Residue replacements in a nanobody directed at a TonB family protein

The target sequence, from a TonB family protein of Cellvibrionales: MRKLVSCFSSLLMLFSYSVYAREFCEDEVPIKSVPPAYPRIESPVGHSGYVVIEFIIDYKGEVTSPKVVVAVSEPTGRFAEPFAEAAIAALNQWSYEPRQIACESSQKFVFELTE

The starting binder, a nanobody of 122 residues: QVQLQESGGGSVQPGGSLTLSCAASGYTSSRRSIGWFRQAPGKENEGVAAIFPGVGFTTYADSVKGRFTISRDNAKDTVYLRMNSLKPEDTAIYYCASGVIWTDGGYSAKYWGQGTQVTVSS

The predicted pose of the binder on its target:
């Protein structure tokens, strides 16, 4: 098939395979976290909602591969996307303890007006 | 490649309770996003409840909040839907699914079980 079994590919594949090895997180707590900014939304009424993001904590303790899996807003659904964007922006600033194997986790972000 | 098996369906009177189970195996796991969906006769499929990786954040359809509870037992690789205060409107085929997406734009999932019938009638 491929006669040039490239040696460099073997070394990179081993490292890449380690990065691809994954398990599920348990109760990992971030060592650095910031809340999402409430989006600046022009609306006659305030909106509330929540977003759940699935992501990977890699071996360096960094957030990777964030994926929005829940995004809802009230009283209308118009603000679900702005909330999701704010949640991703916040999550990308988070960090965790380094670990030997990457793990899959999720995080819920709640958006409420402080009133 | 089918990796989800539902059980626990049946018939019950209004006000009764049932617990559905979803056994995960193979490529899926109770630790992944797992949800319950249902389809009533003549109606479109709708999301009921879902649980997500990590500490297990959950979401529920408005129509079942306070009555239904989703939970998981990772040692048994199983997700449960406890349904209390059942109403005739809850009559449907209930499906377990993995790879759940739940937004205001719709519900979807990647892998589906075969379904289990729940009937609530007087």
């Amino acid at each position: 098939m491929r006669k040039l079994v490239s040696c460099f590919s073997s070394l990179l594949m081993l490292f890449s395979y380690s990065v691809y090895a994954r398990e599920f997180c348990e109760d990992e707590v971030p060592i650095k976290s910031v809340p999402p900014a409430y989006p600046r939304i022009e609306s006659p009424v305030g909106h509330s909602g929540y977003v759940v993001i699935e992501f990977i904590i890699d071996y360096k303790g960094e957030v990777t591969s964030p994926k929005v899996v829940v995004a809802v807003s009230e009283p209308t659904g118009r603000f679900a996307e702005p909330f999701a964007e704010a949640a991703i922006a916040a999550l990308n600033q988070w960090s965790y303890e380094p670990r030997q194997i990457a793990c899959e986790s999720s995080q819920k972000f709640v958006f409420e007006l402080t009133e | 490649q089918v990796q989800l098996q539902e059980s626990g369906g049946g018939s019950v009177q209004p006000g009764g309770s049932l617990t559905l189970s979803c056994a995960a195996s193979g490529y899926t796991s109770s630790r992944r996003s797992i949800g319950w969906f249902r389809q009533a006769p003549g109606k479109e499929n709708e999301g009921v409840a879902a649980i997500f990786p990590g500490v297990g954040f959950t979401t529920y359809a408005d129509s079942v909040k306070g009555r239904f509870t989703i939970s998981r037992d990772n040692a048994k690789d199983t997700v449960y839907l406890r349904m209390n205060s059942l109403k005739p409107e809850d009559t449907a085929i209930y499906y377990c699914a993995s790879g759940v997406i739940w937004t205001d734009g719709g519900y979807s999932a990647k892998y589906w079980g075969q379904g289990t019938q729940v009937t609530v009638s007087s």

The site centred on the target's strands, including a largely hydrophobic stretch from Lys67 to Glu74 and another stretch from Glu104 to Lys108. Loop residues such as Phe24 and helical Ala80 also belonged to it. Numbering runs sequentially along each chain, without an antibody scheme. All structures and binding effects here were computed, so however plausible, they remain unmeasured predictions.

Round 1. Phe52Arg put a positive charge into the binder's CDR2. The starting design had no reliable pose, so Phe52 had no known partners. In our computational screen, the replacement was predicted to weaken binding. The variant could not be placed reliably either, leaving no contacts to explain the result.

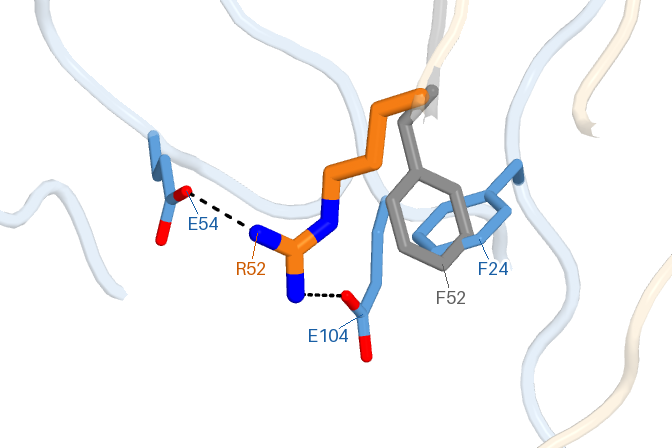
Phe52Arg near target Phe24, Glu54 and Glu104, with the old binder overlaid on the new pose, the old side chain gray, the new one orange and target residues blue. Each close-up shows one of several predicted models, with close polar atoms joined by dashes; the text follows the consensus of the predictions, so the two can differ.

Round 2. Phe52Leu exchanged the same ring, its partners still unknown, for an aliphatic side chain. Predicted binding of the target deteriorated. Again no dependable pose emerged, though the result hinted that hydrophobicity alone was not enough here.

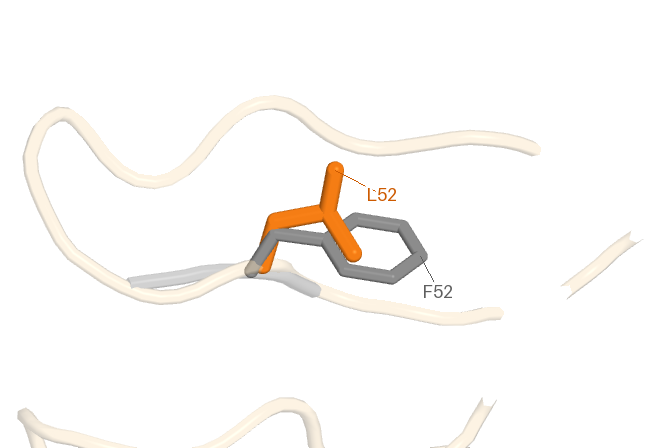
Phe52Leu, with the old binder overlaid on the new pose and no target residue near enough to draw.

Round 3. Gly54Ser added a small hydroxyl side chain to CDR2, where the glycine had no assignable contacts. The resulting nanobody was predicted to be a far tighter binder than the start, and it became the running best. A credible pose now appeared, with Ser54 hydrogen bonded to target Ser106. That bond, perhaps helped by a less flexible loop, probably anchored CDR2.

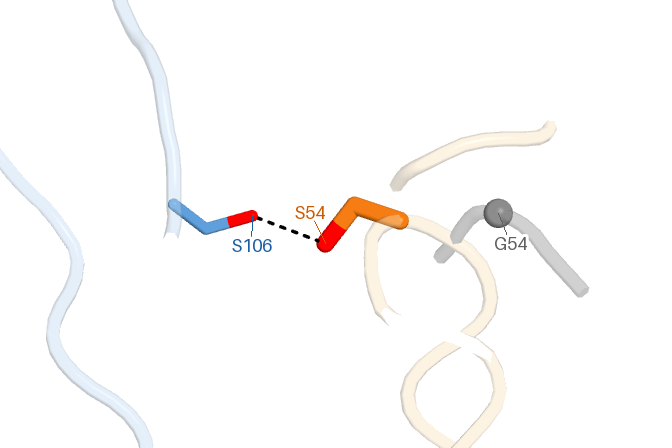
Gly54Ser beside target Ser106, with the old binder overlaid on the new pose.

Round 4. Arg31Lys changed a CDR1 residue that lay against target Phe24 and hydrogen bonded to the backbone of target Cys25. The computed outcome was a complex of about the same stability, and Arg31 was retained. Lysine made both contacts, suggesting that either long, positive hydrogen bond donor could serve.

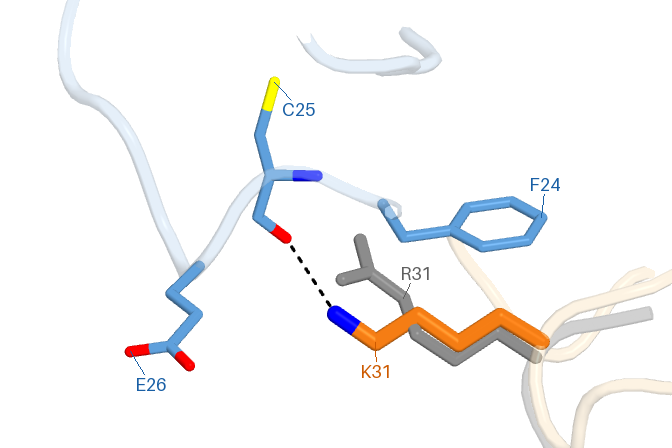
Arg31Lys with target Phe24, Cys25 and Glu26.

Round 5. Arg31Met put an uncharged chain in place of that same partner of Phe24 and Cys25. Predicted affinity was lower than for the running best. Methionine made no lasting contact, and binder Ser29 also left Phe24. Taken with the lysine result, this suggested that CDR1 needed a charged, hydrogen bonding tip here.

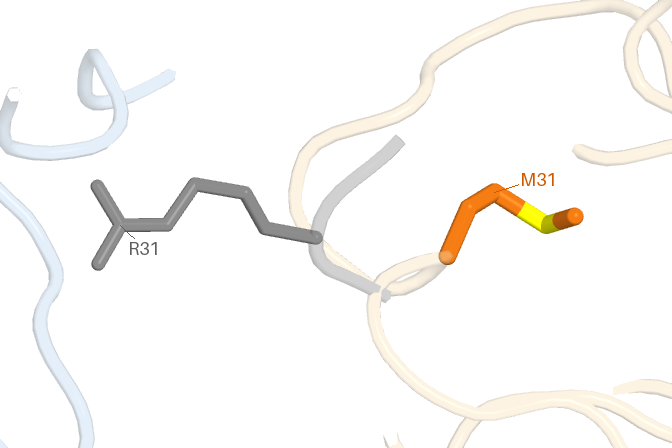
Arg31Met, with the old binder overlaid on the new pose and no target residue within drawing range.

Round 6. Thr103Pro altered a CDR3 residue that rested against target Val70 and Ala71. With proline introduced, the modelled affinity fell sharply. Pro103 only grazed Ala71, and binder Asp104 lost its contact with target Ala80. The residues on either side had been bonded to the target strand through their backbones, and the rigid ring probably distorted that arrangement.

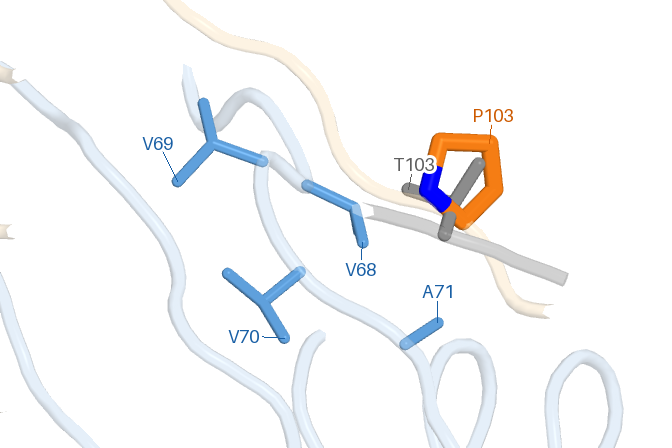
Thr103Pro along target Val68, Val69, Val70 and Ala71.

Round 7. Val55Leu lengthened a CDR2 side chain nestled among target Val52, Ser106, Gln107 and Lys108. The screen predicted much weaker binding. Leucine kept the other partners but lost Lys108. That seemed little for so large an effect, but the space may have suited only valine's compact shape.

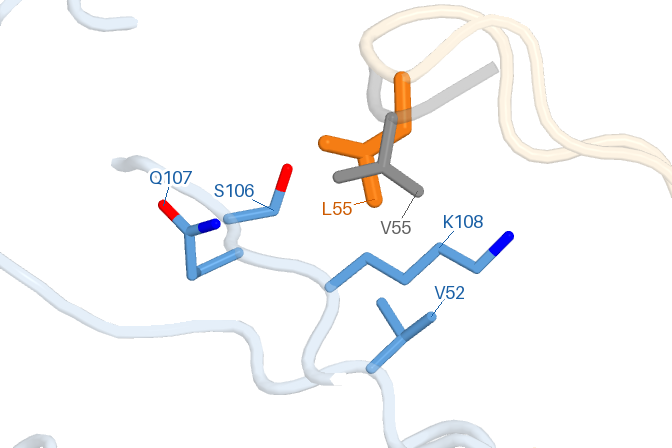
Val55Leu among target Val52, Ser106, Gln107 and Lys108.

Round 8. Phe52Lys returned to the CDR2 ring, which in the running best lay against target Val69 and Val70. Computed binding deteriorated severely. The variant no longer had a reliable pose. Valines offer a charge no compensation, and together with the arginine and leucine results, this pointed to a need for a broad, nonpolar ring.

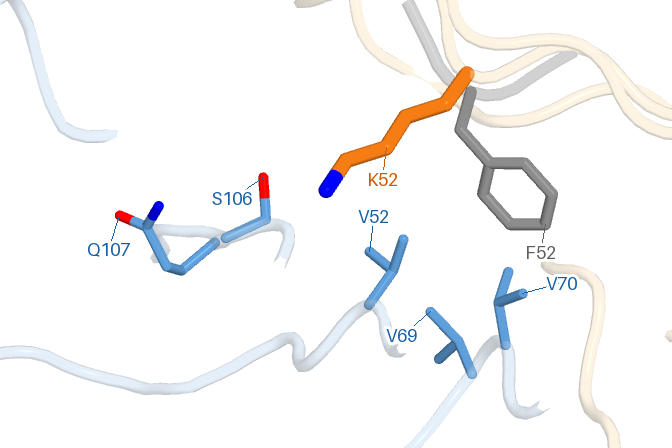
Phe52Lys near target Val52, Val69, Val70, Ser106 and Gln107, with the variant overlaid on the earlier design's pose.

Round 9. Trp102Tyr changed a CDR3 residue whose backbone hydrogen bonded to the backbones of target Val69 and Ala71. The result was predicted to be a far looser binder than the running best. Tyrosine kept those bonds and added contacts with Val70 and Val72, while binder Ile101 settled against Val69. However, binder Phe57 lost target Val52 and Lys108, and binder Asp104 lost Ala80. The local gains apparently came at the expense of the fit elsewhere.

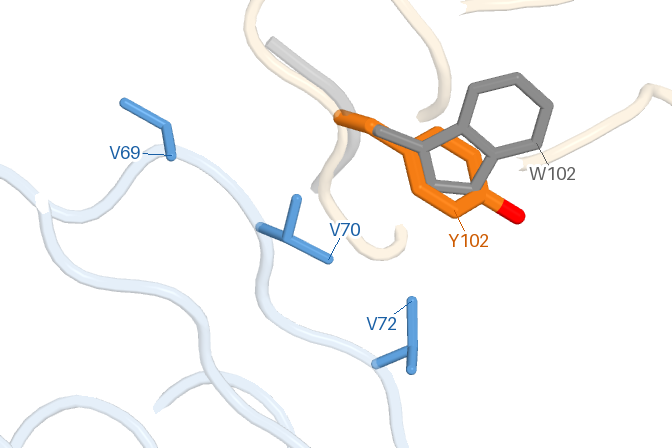
Trp102Tyr with target Val69, Val70 and Val72.

Round 10. Asp104Lys reversed the charge of a CDR3 residue that shared a backbone hydrogen bond with target Ala71 and leaned against Gly77 and Ala80. The predicted outcome was a less stable complex. Lysine lost that bond and only brushed Ala71 and Gly77. The shorter aspartate probably fitted better beside these small residues, although size and charge could not be separated.

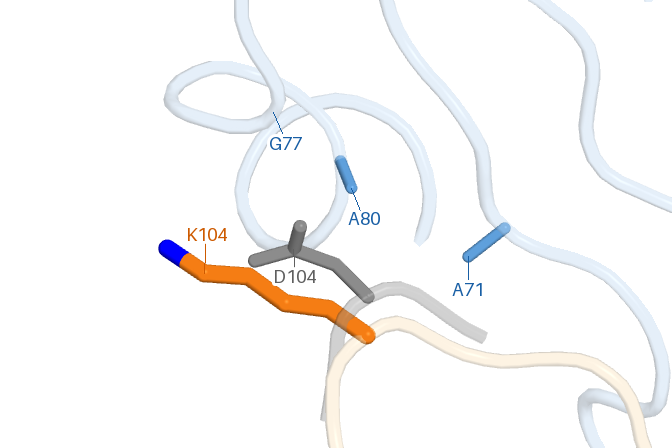
Asp104Lys with target Ala71, Gly77 and Ala80.

Round 11. Gly99Arg placed a long, positive side chain at a CDR3 position that had no steady contact with the target. Predicted affinity was higher, and this variant became the running best. Arg99 formed a salt bridge with target Glu104, and binder Arg31 gained one with target Glu28. The added charge probably complemented this acidic part of the surface.

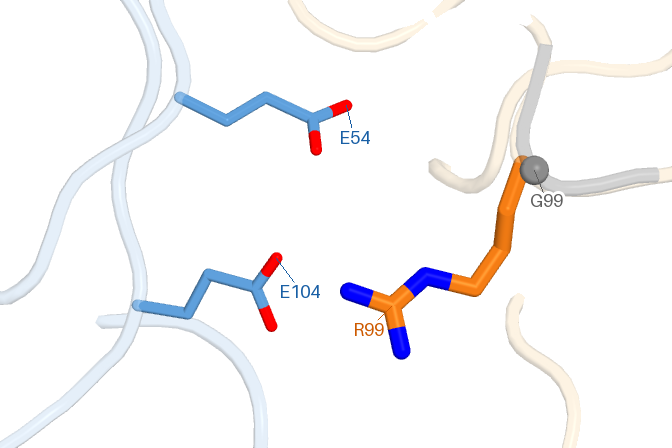
Gly99Arg with target Glu54 and Glu104.

Round 12. Thr103Ile replaced the threonine lying against target Val70 and Ala71 with a larger, nonpolar residue. With isoleucine introduced, the computed affinity rose, and the replacement was carried forward alongside Ser54 and Arg99. Ile103 rested against Ala71 alone, and the bridge from Arg99 to Glu104 disappeared, so the contacts did not explain the gain. Isoleucine's hydrophobicity and preference for an extended backbone may have suited the neighbouring target strand.

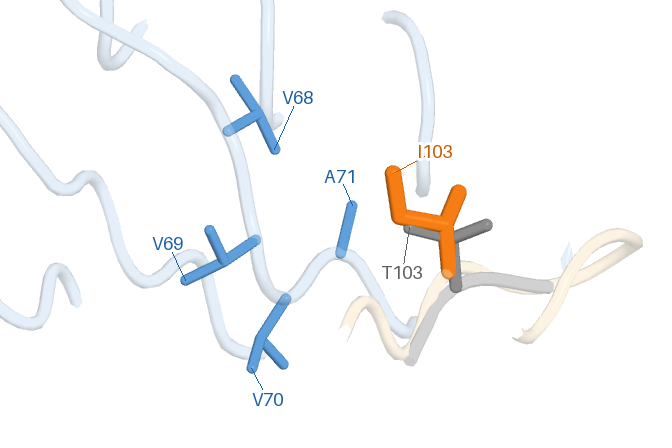
Thr103Ile along target Val68, Val69, Val70 and Ala71.

Round 13. Ile101Thr made a CDR3 residue smaller and more polar where it had only light contact with target Lys67 and Val69. Our screen predicted that this would weaken binding. Threonine skimmed the same residues and Val68, while binder Arg31 lost its bridge to target Glu28. The effect may have been indirect, with isoleucine helping to position the loops.

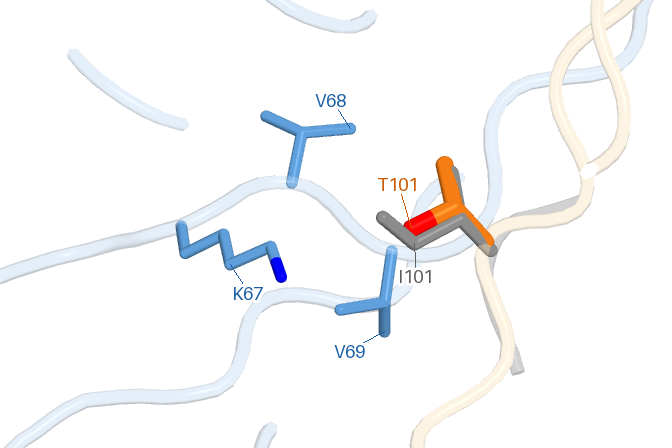
Ile101Thr with target Lys67, Val68 and Val69.

Round 14. Phe57Ala removed a CDR2 ring that contacted target Tyr50, Val70 and Lys108. Modelled binding of the target deteriorated. Alanine reached only Tyr50, and a new hydrogen bond from the backbone of binder Thr58 to Tyr50 apparently could not make up for the lost hydrophobic surface.

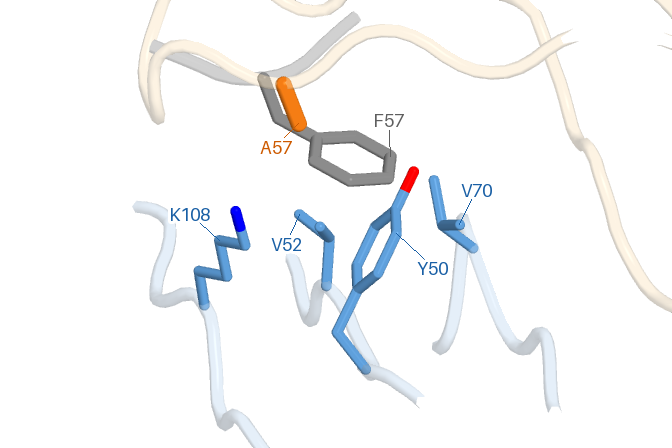
Phe57Ala with target Tyr50, Val52, Val70 and Lys108.

Round 15. Phe57Leu tried a medium-sized hydrophobic residue in place of the same ring beside Tyr50, Val70 and Lys108. The variant was predicted to be about as tight a binder as the running best, which kept Phe57. Leucine held Tyr50 and Val70 but not Lys108, while binder Thr59 gained a hydrogen bond to Tyr50 and binder Ile103 reached target Val68. Nonpolar bulk seemed to matter more here than aromaticity.

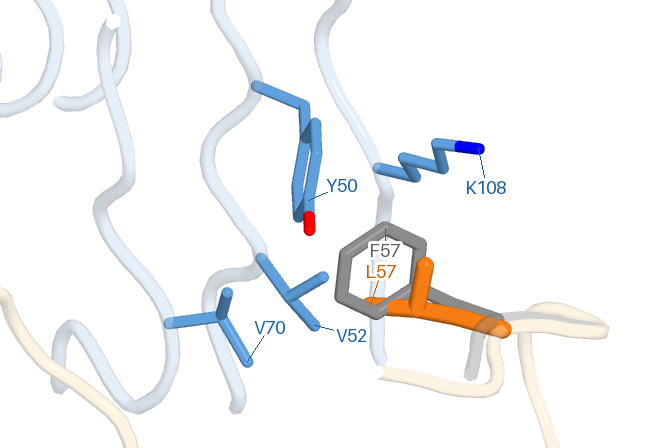
Phe57Leu with target Tyr50, Val52, Val70 and Lys108.

Round 16. Ile103Pro put proline in place of the CDR3 isoleucine that sat against target Ala71. The computed outcome was a strongly destabilized complex. Proline hardly reached Ala71, and binder Trp102 lost its backbone bond to that residue. Binder Asp104 also lost Gly77, and Arg31 lost its bridge to Glu28. As in round 6, proline probably disturbed the pairing of CDR3 with the target strand.

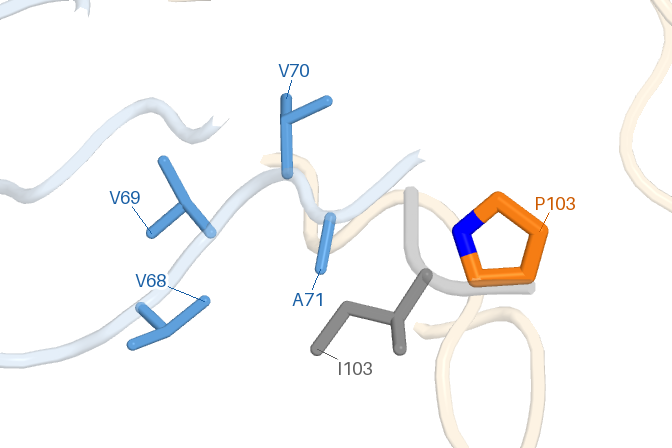
Ile103Pro along target Val68, Val69, Val70 and Ala71.

Round 17. Trp102Tyr was tried in the newer background, where the tryptophan's backbone still bonded to target Val69 and Ala71. Predicted affinity was lower than for the running best. Tyrosine again kept the bonds and added Val70 and Val72, but binder Phe57 lost target Lys108, and framework Lys65 lost its salt bridge to target Glu74. Tryptophan may therefore have helped to orient the whole nanobody.

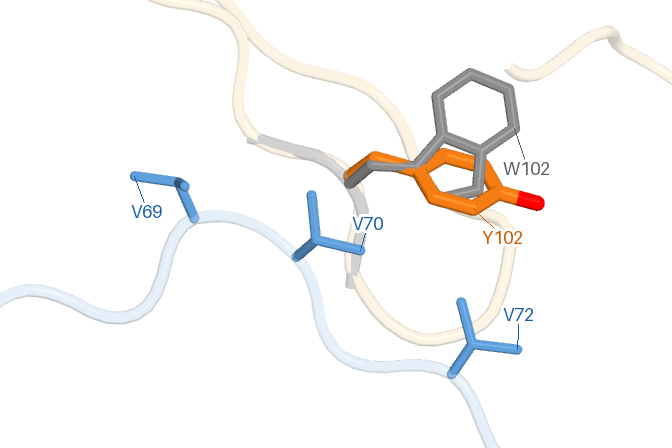
Trp102Tyr in the newer background, with target Val69, Val70 and Val72.

Round 18. Tyr27Gly removed a CDR1 ring that made only glancing contact with target Arg22. With glycine introduced, the predicted affinity held roughly steady, and Tyr27 was retained. Glycine made no persistent contact, suggesting that this peripheral ring had contributed little.

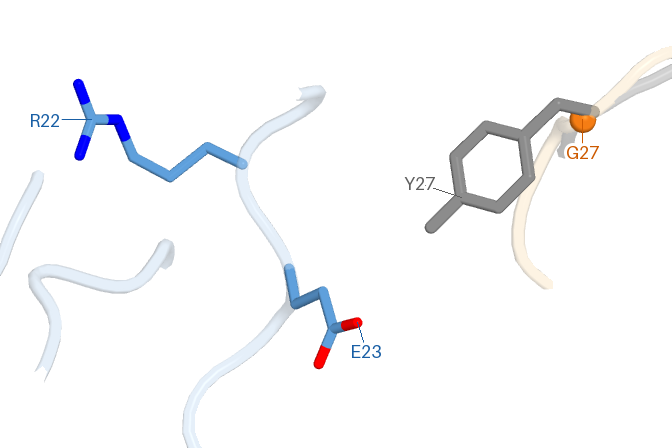
Tyr27Gly near target Arg22 and Glu23.

The best design overall came from round 12 and carried Gly54Ser, Gly99Arg and Thr103Ile. It had a confidently modelled interface and was predicted to bind far better than the start.

Its sequence: QVQLQESGGGSVQPGGSLTLSCAASGYTSSRRSIGWFRQAPGKENEGVAAIFPSVGFTTYADSVKGRFTISRDNAKDTVYLRMNSLKPEDTAIYYCASRVIWIDGGYSAKYWGQGTQVTVSS

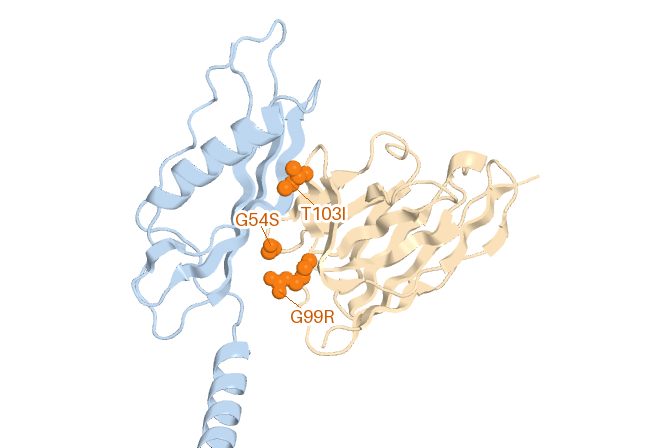
The final complex, with the target pale blue, the binder pale orange and the side chains that differ from the start as orange spheres.

Overall, the predictions favored a CDR3 paired with the target's strand, through backbone bonds from binder Trp102 and Asp104 to target Val69 and Ala71, with isoleucine at 103 between them. In CDR2, they favored an aromatic ring at 52 against target Val69 and Val70, serine at 54 for target Ser106, a compact valine at 55, and phenylalanine or leucine at 57 against target Tyr50 and Val70.

Around that core, they favored positive residues: arginine or lysine at binder position 31, beside target Phe24 and Cys25, and arginine at 99, although it was binder Arg32 that bridged to target Glu104 in the final model. Position 27 appeared tolerant. The replacements to avoid, by these predictions, were proline at 103, a positive charge or leucine at 52, leucine at 55, tyrosine at 102, lysine at 104, methionine at 31, and the smaller alanine at 57 or threonine at 101.